# Shaping an antibody against a DUF2635 protein

The target is a DUF2635 domain-containing protein from Limnobaculum: MTTLLVKARAGLKIPLEHNPKKYITTEPVPVESSAYYRRAVKDGDLVLCQPESTKTVNEPVPGEPTHEESTPTVNRGKAK

The starting antibody Fv, numbered sequentially along each chain: VH: EVQLQESGAELMKPGASVKISCKATGYSLLYHILEWIKQRPGHSLEWIGEILALNNLKYYNEKVKGKVTFTADASSNTAYMQLSSLTSEDSAVYYCARYDRNGDYWGQGTTLTVSS VL: DIELTQSPATLSVTPGDSVSLSCRASQSVGGYLHWYQQKSHESPRLLIKYKGGKISGIPSRFSGSGSGTDFTLSINSVETEDFGVYFCQQDYSLQTTFGGGTKLDIK

A model of the two together, with the target as the first chain:
Amino acid sequence: MTTLLVKARAGLKIPLEHNPKKYITTEPVPVESSAYYRRAVKDGDLVLCQPESTKTVNEPVPGEPTHEESTPTVNRGKAK
Amino acid sequence: EVQLQESGAELMKPGASVKISCKATGYSLLYHILEWIKQRPGHSLEWIGEILALNNLKYYNEKVKGKVTFTADASSNTAYMQLSSLTSEDSAVYYCARYDRNGDYWGQGTTLTVSS
Amino acid sequence: DIELTQSPATLSVTPGDSVSLSCRASQSVGGYLHWYQQKSHESPRLLIKYKGGKISGIPSRFSGSGSGTDFTLSINSVETEDFGVYFCQQDYSLQTTFGGGTKLDIK
Repeated sequence: MTTLLVKARAGLKIPLEHNPKKYITTEPVPVESSAYYRRAVKDGDLVLCQPESTKTVNEPVPGEPTHEESTPTVNRGKAK
Repeated sequence: EVQLQESGAELMKPGASVKISCKATGYSLLYHILEWIKQRPGHSLEWIGEILALNNLKYYNEKVKGKVTFTADASSNTAYMQLSSLTSEDSAVYYCARYDRNGDYWGQGTTLTVSS
Repeated sequence: DIELTQSPATLSVTPGDSVSLSCRASQSVGGYLHWYQQKSHESPRLLIKYKGGKISGIPSRFSGSGSGTDFTLSINSVETEDFGVYFCQQDYSLQTTFGGGTKLDIK
């Protein structure tokens, strides 16, 4: 099973393929490398993320509480 | 500005191997899907596959399984497509291409001629 | 694989004519059908992403319509720069495919 690690482009919410009540937003999530997600990546609605290395910039080991405020997300879904 | 520059034309004999390059400028190859497309003279476009360099993931058209290998070099921001066991059916123009929300970007095409 | 059948294979017109190019899919592709233009000795260029969605810088005389299995590219008042080959493409499935092309020729 091939997966991609993705997050939404700033200002977007992208529905999960098989659960449209949930969205990909600012936090990277693993998704199946389906046509749905690959189209969203090609369109620039989803951004590819590097596993583990996206957290290596002077951050503590796993388990650190995150205190950063979430950026506002637009409940827009994929419109293209 | 985004540009894709492909390597020059190749004249090859049957049974040989060739490696075509696609150098990206204006963006990081790691973070965007790169497509490879074949066009034989007088024929339509044929999707060869794509590489997701950041994830080291490669997807191939089932028709080219075993003939084509994709690689990428992040330090030179260059993608490669290797074709093996060349036949006359491999004579074509080969494009690399990338998409975004605003359109597409294509290399200029690499002409490969395979003749006995 | 999803087959895309384009018709006609060649369309000969005079500048100023309005034309429609057909693309028919062997199964539904939803809205995930796209149109490309390729002029002689050039790389292809995306004209329409999704049926009817236009790319920045593409003249307003180009439009796309249709859904499911039947799609149309329309060119209102063809200009001399429009001659070339037009391809449809689907990325509904993981195995992306292109149609055979329609050549737009001067009459």

Every structure here is computed, and every effect reflects how a model rates the predicted interface, with nothing measured.

## Around the target's helix

Problem: L:Y32, in the light chain's CDR-L1, rests against R39 of the target's helix (target residues carry no prefix). What does the swap L:Y32F do?

Solution: It is predicted to be neutral. The binder shifts but the ring still meets R39, so the hydroxyl seems dispensable. The starting sequence remains the working design, which changes only when a round improves on it.

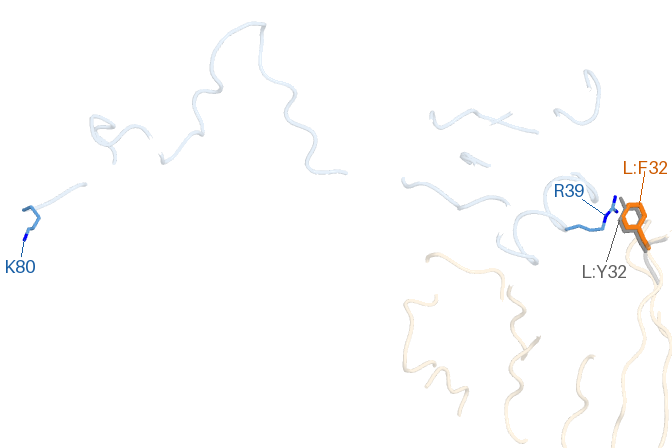
L:Y32F near R39 and K80, with the old side chain gray, the new one orange and target residues blue. Throughout, dashed lines are the polar contacts of just the one model drawn; the text follows the consensus of the predictions, so the two can differ.

Problem: H:Y31, in the heavy chain's CDR-H1, grazes L48 and Q50, while L:Y92 in CDR-L3 hydrogen-bonds to R39 through its backbone. How does H:Y31R + L:Y92F fare?

Solution: Predicted affinity is lower. The arginine bonds to L48's backbone and L:F92 keeps the R39 bond, so these contacts leave the loss unexplained.

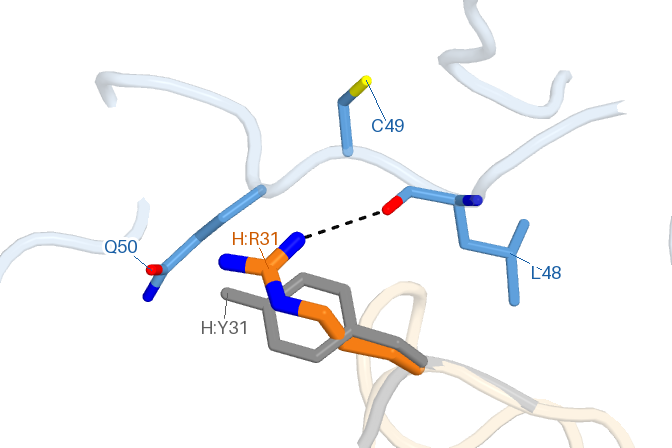
H:Y31R beside L48, C49 and Q50, with the old binder overlaid on the new pose.

Problem: H:Y99 in CDR-H3 brushes K42, and L:Y50 in CDR-L2 has no lasting contact. What follows from H:Y99E + L:Y50W?

Solution: The modelled interaction hardly changes. The glutamate lies against K42 but near the like-charged D43, and the tryptophan finds no partner. K42 trades its salt bridges with H:E35 and H:E50 for one with L:D91, so gains and losses may cancel.

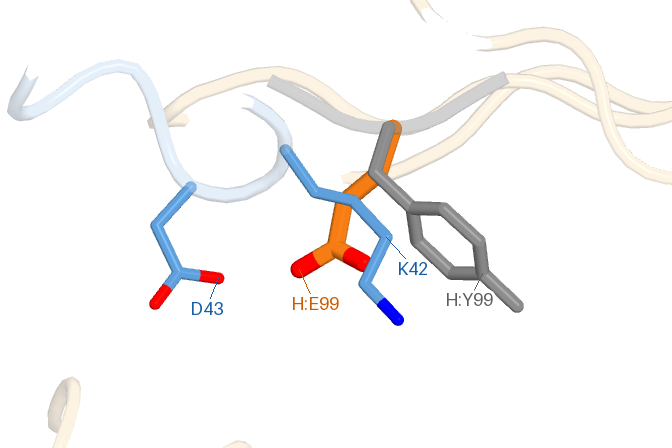
H:Y99E with K42 and D43.

Problem: H:R101 in CDR-H3 leans on D43 and shares a backbone hydrogen bond with it, but sits near the positive R9. Does H:R101G help or hurt?

Solution: It brings a large predicted loss. Glycine only skims K42 and D43, and the binder moves, losing the L:K49 salt bridge to D43 and the H:L52 contact with L4. The arginine's support apparently outweighs any repulsion.

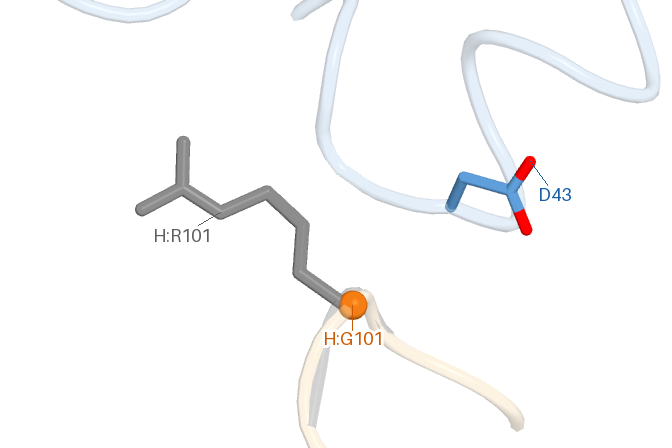
H:R101G with D43.

## The strands and the neighboring helix

Problem: H:L54 in CDR-H2 lies against L48, C49 and Q50. What about H:L54M?

Solution: Predicted affinity holds level. Methionine keeps C49 and Q50 without L48, suggesting some latitude in hydrophobic shape.

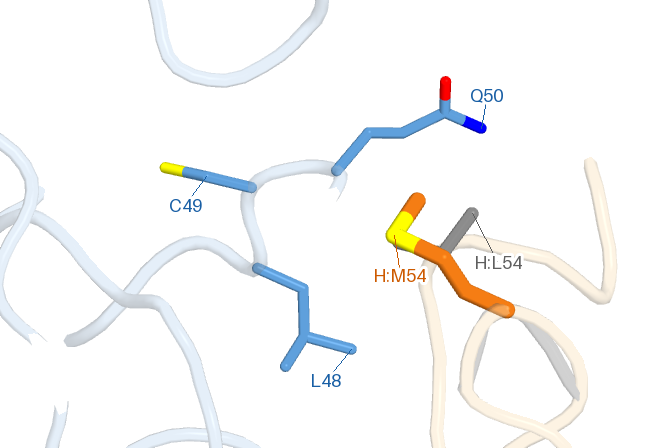
H:L54M with L48, C49 and Q50.

Problem: H:I33 in CDR-H1 touches V41 and K42, H:L57 in CDR-H2 touches T2, L:Y50 is unengaged, and L:Y92 bonds to R39. What comes of H:I33V + H:L57K + L:Y50F + L:Y92R?

Solution: This is expected to be a far weaker binder. L:F50 reaches R39 and R76, but valine loses V41 and both new basic residues scarcely meet the target. The H:E50 bridge to R38 and both CDR-L3 backbone bonds to R39 disappear. A disrupted hold on the helix is the likely cause, though no single swap can be blamed.

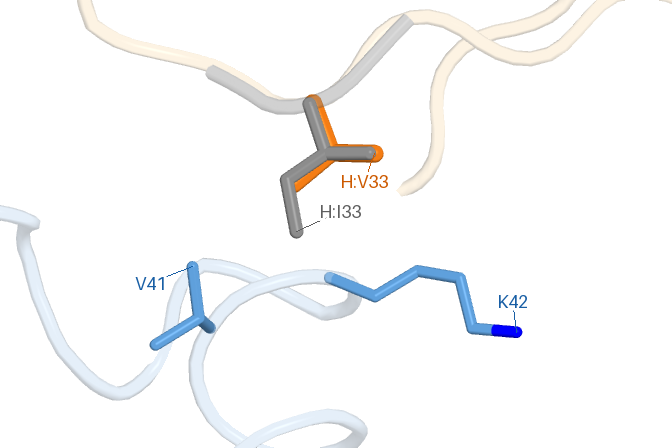
H:I33V with V41 and K42.

Problem: H:R101 and L:Y92 use their backbones to bond with D43 and R39, respectively. How does H:R101K + L:Y92L compare?

Solution: There is no clear predicted gain or loss. Both bonds survive, and lysine rests against R9. Another long, basic side chain seems acceptable at H:101.

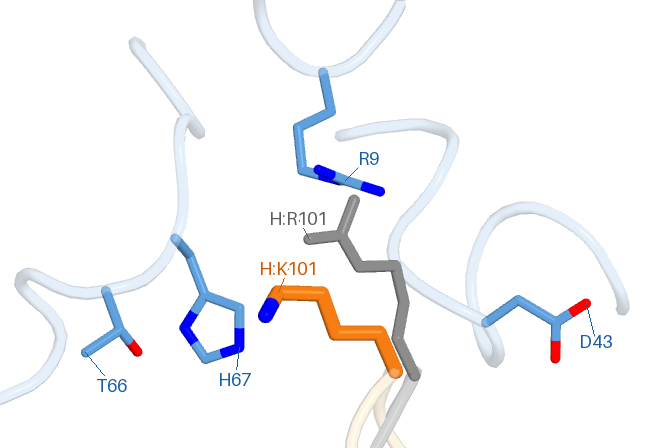
H:R101K with R9, D43, T66 and H67.

Problem: H:N55 in CDR-H2 only just reaches L4, L48 and C49. What does H:N55F do?

Solution: The modelled interaction gets stronger, and the swap enters the working design. The ring settles against L4, L5 and L48 of the strands and nearby P51, probably covering a nonpolar patch that the small, polar asparagine leaves exposed.

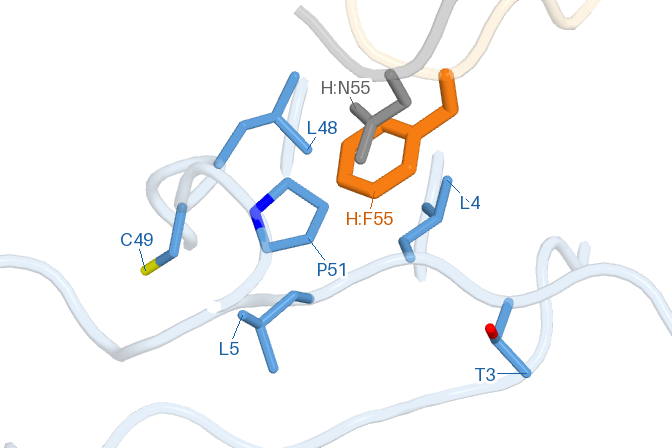
H:N55F among L4, L5, L48 and P51.

Problem: With H:F55 on that patch, what is the effect of H:F55G?

Solution: It is predicted to be deleterious, so phenylalanine stays. Glycine makes no stable contact and H:L52 slips off L4, supporting the idea that this patch rewards nonpolar bulk.

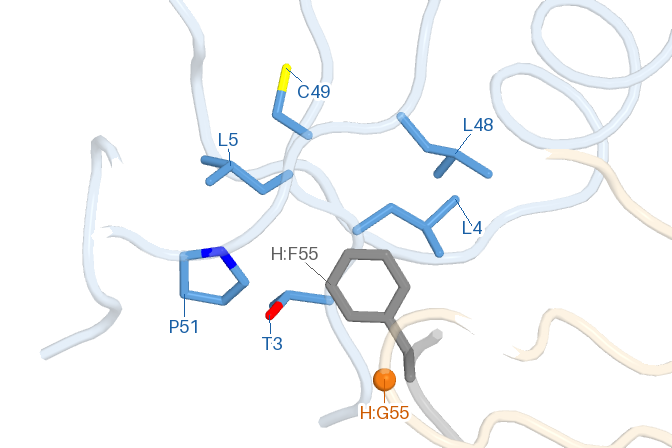
H:F55G among L4, L5, L48 and P51.

## The helix's charges and the rim

Problem: L:Y32 and CDR-L3's L:D91 both touch R39, and the aspartate's backbone also bonds to it. Where does L:Y32L + L:D91S lead?

Solution: The pair gives a predicted loss. Leucine still touches R39, while serine keeps only the backbone bond. Arginine pairs well with aromatic rings and negative charge, so removing either could be responsible.

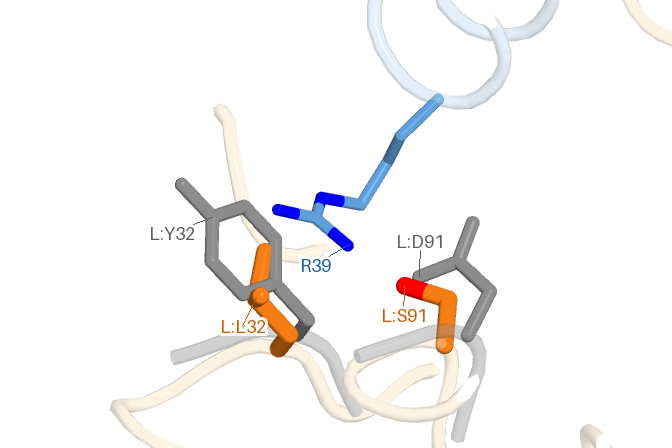
L:Y32L + L:D91S around R39.

Problem: H:L57 contacts T2, and L:Y32 contacts R39. What happens with H:L57G + L:Y32W?

Solution: Predicted affinity is much the same. Tryptophan maintains the R39 contact while glycine nearly lets go of T2, which suggests that T2 contributes little.

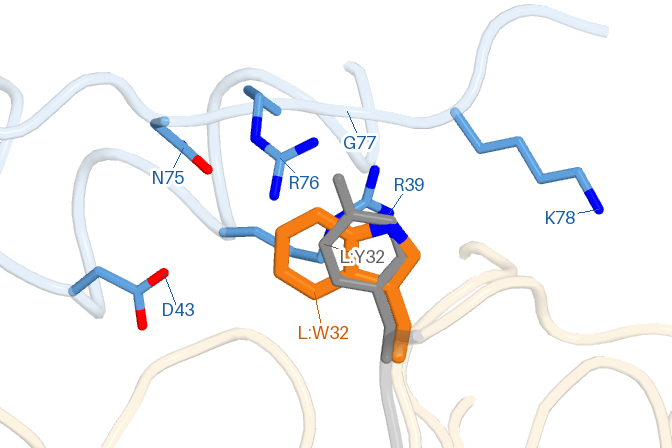
L:Y32W with R39, D43 and N75 through K78.

Problem: H:S28 in CDR-H1 has no regular partner on the target. Does H:S28N matter?

Solution: The swap is predicted to be neutral, presumably because asparagine finds no steady partner either.

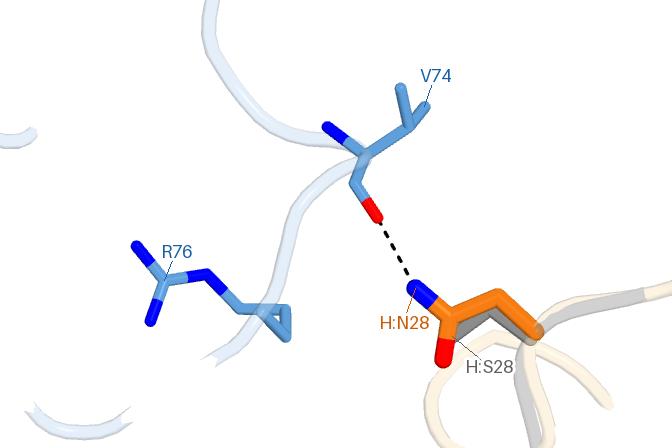
H:S28N with V74 and R76.

Problem: H:E35 in CDR-H1 forms a salt bridge with K42, as framework residue L:K49 does with D43. How does H:E35D + L:K49V fare?

Solution: The modelled interaction gets much weaker. Aspartate still bridges to K42, but valine loses D43. That missing charge pair is a plausible cause, although the shorter acid may also contribute.

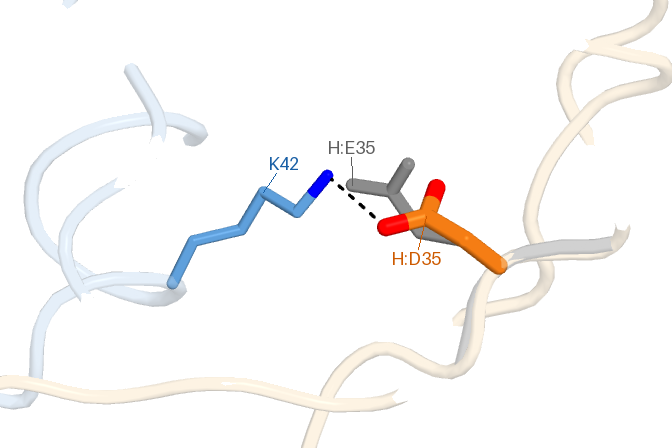
H:E35D with K42.

Problem: H:Y99 sits at the edge of K42's reach. What does H:Y99F change?

Solution: Predicted affinity barely moves. The ring now rests on K42 and H:D100 gains a backbone bond to it, yet these added contacts bring no evident benefit.

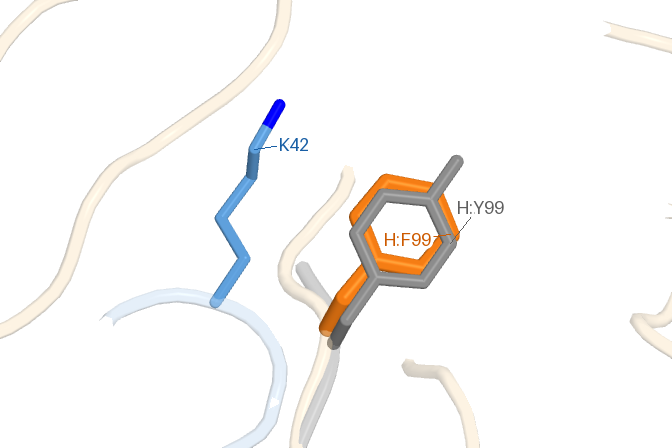
H:Y99F with K42.

Problem: In the working design, H:R101 lies against R9 and bonds to D43's backbone. What about H:R101V?

Solution: The variant is expected to be a weaker binder. Valine keeps the backbone bond and touches R9 and G44, but the L:K49 bridge to D43 breaks, as with glycine. A long, basic side chain may help maintain the pose that permits this bridge.

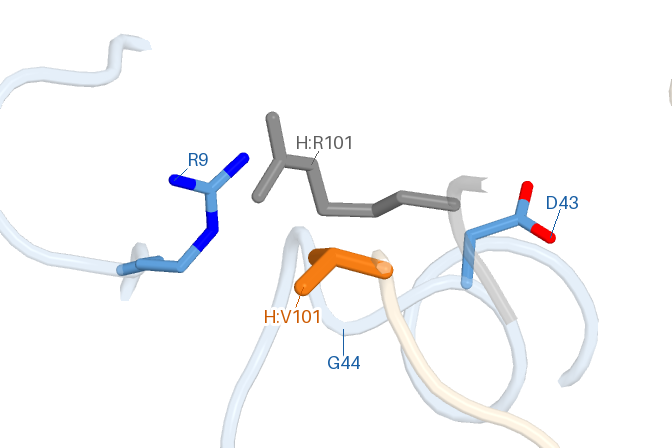
H:R101V with R9, D43 and G44.

Problem: H:E35 pairs with K42, while L:D91 touches and bonds to R39. What results from H:E35Y + L:D91T?

Solution: Predicted affinity is far lower. Threonine preserves the R39 contacts, whereas tyrosine fails to engage the target. Removing two acids that face basic residues probably hurts, though their shares cannot be separated.

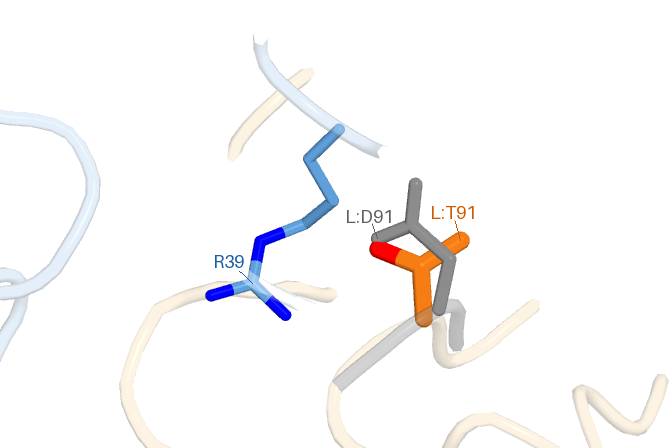
L:D91T with R39.

## The surface around R38

Problem: H:L52 in CDR-H2 touches L4, and L:G31 in CDR-L1 has no consistent contact. How does H:L52I + L:G31N compare?

Solution: The pair is predicted to be beneficial and joins the working design. In a shifted pose, isoleucine meets L48 instead of L4, while asparagine remains unengaged. A better fit against the strands is possible, but the contacts do not settle which swap helps.

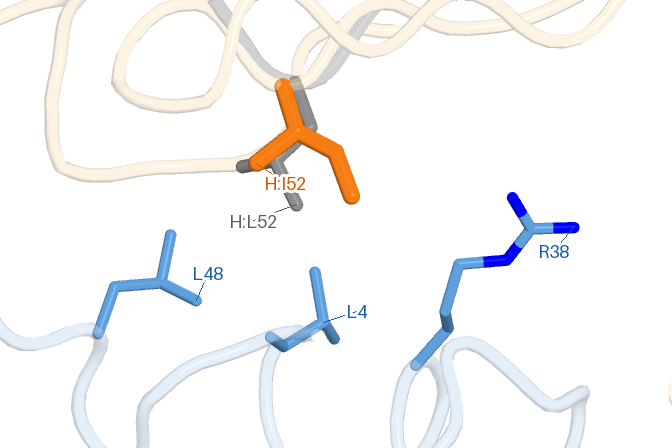
H:L52I with L4, R38 and L48.

Problem: H:S28 is unengaged, H:Y99 now rests on K42, L:Y32 on R39, and CDR-L3's L:L94 on S34 and A35. What does H:S28N + H:Y99F + L:Y32F + L:L94D do?

Solution: Predicted affinity is higher, and all four are kept. L:D94 forms a salt bridge with R38 and a hydrogen bond to A35's backbone. H:N28 grazes N75, H:F99 brushes K42, and L:F32 stays on R39. Those three swaps are each neutral in earlier rounds, making the new charge pair a plausible explanation, but L:L94D is never tested alone.

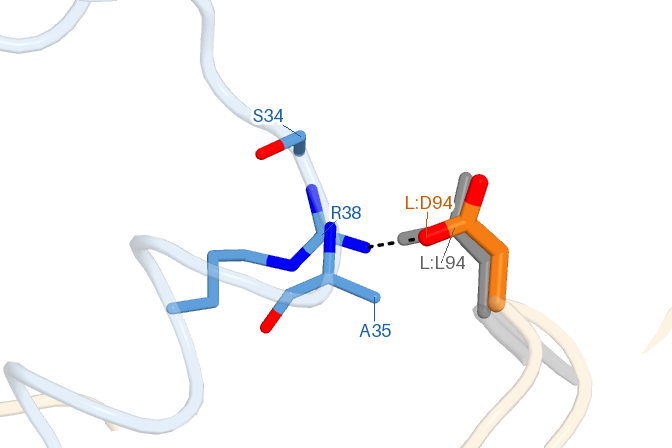
L:L94D with S34, A35 and R38.

## The whole interface

The best design carries H:S28N + H:L52I + H:N55F + H:Y99F + L:G31N + L:Y32F + L:L94D. Its interface is modelled with confidence, and it is expected to be a far stronger binder than the start.

Its sequence: VH: EVQLQESGAELMKPGASVKISCKATGYNLLYHILEWIKQRPGHSLEWIGEIIALFNLKYYNEKVKGKVTFTADASSNTAYMQLSSLTSEDSAVYYCARFDRNGDYWGQGTTLTVSS VL: DIELTQSPATLSVTPGDSVSLSCRASQSVGNFLHWYQQKSHESPRLLIKYKGGKISGIPSRFSGSGSGTDFTLSINSVETEDFGVYFCQQDYSDQTTFGGGTKLDIK

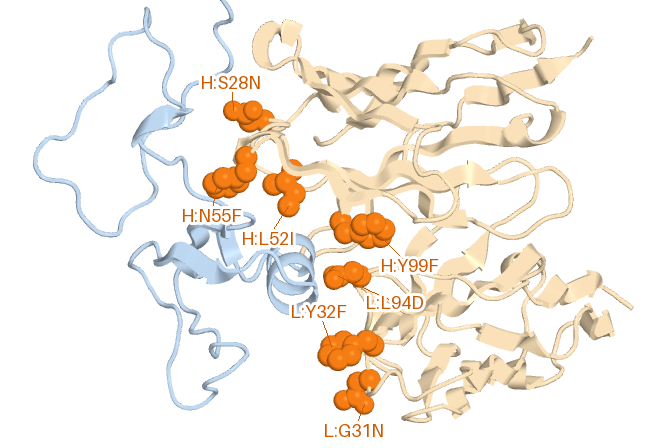
The final complex, with the target pale blue, the binder pale orange and the changed side chains as orange spheres.

The predictions favor complementary charges around the target's helix: acids at H:35 and H:50 for K42, acids at H:50 and L:94 for R38, and lysine at L:49 for D43. H:I33 adds nonpolar contact with R38, V41 and K42. R39 is served by an aromatic ring at L:32 and backbone bonds from L:D91 and L:Y92, while H:101 does best with arginine or lysine despite the nearby R9.

On the strands, the predictions favor hydrophobic CDR-H2 side chains, most clearly phenylalanine at H:55 against L4, L5, L48 and P51. They disfavor glycine there, glycine or valine at H:101, and combinations that strip the helix of its charged partners.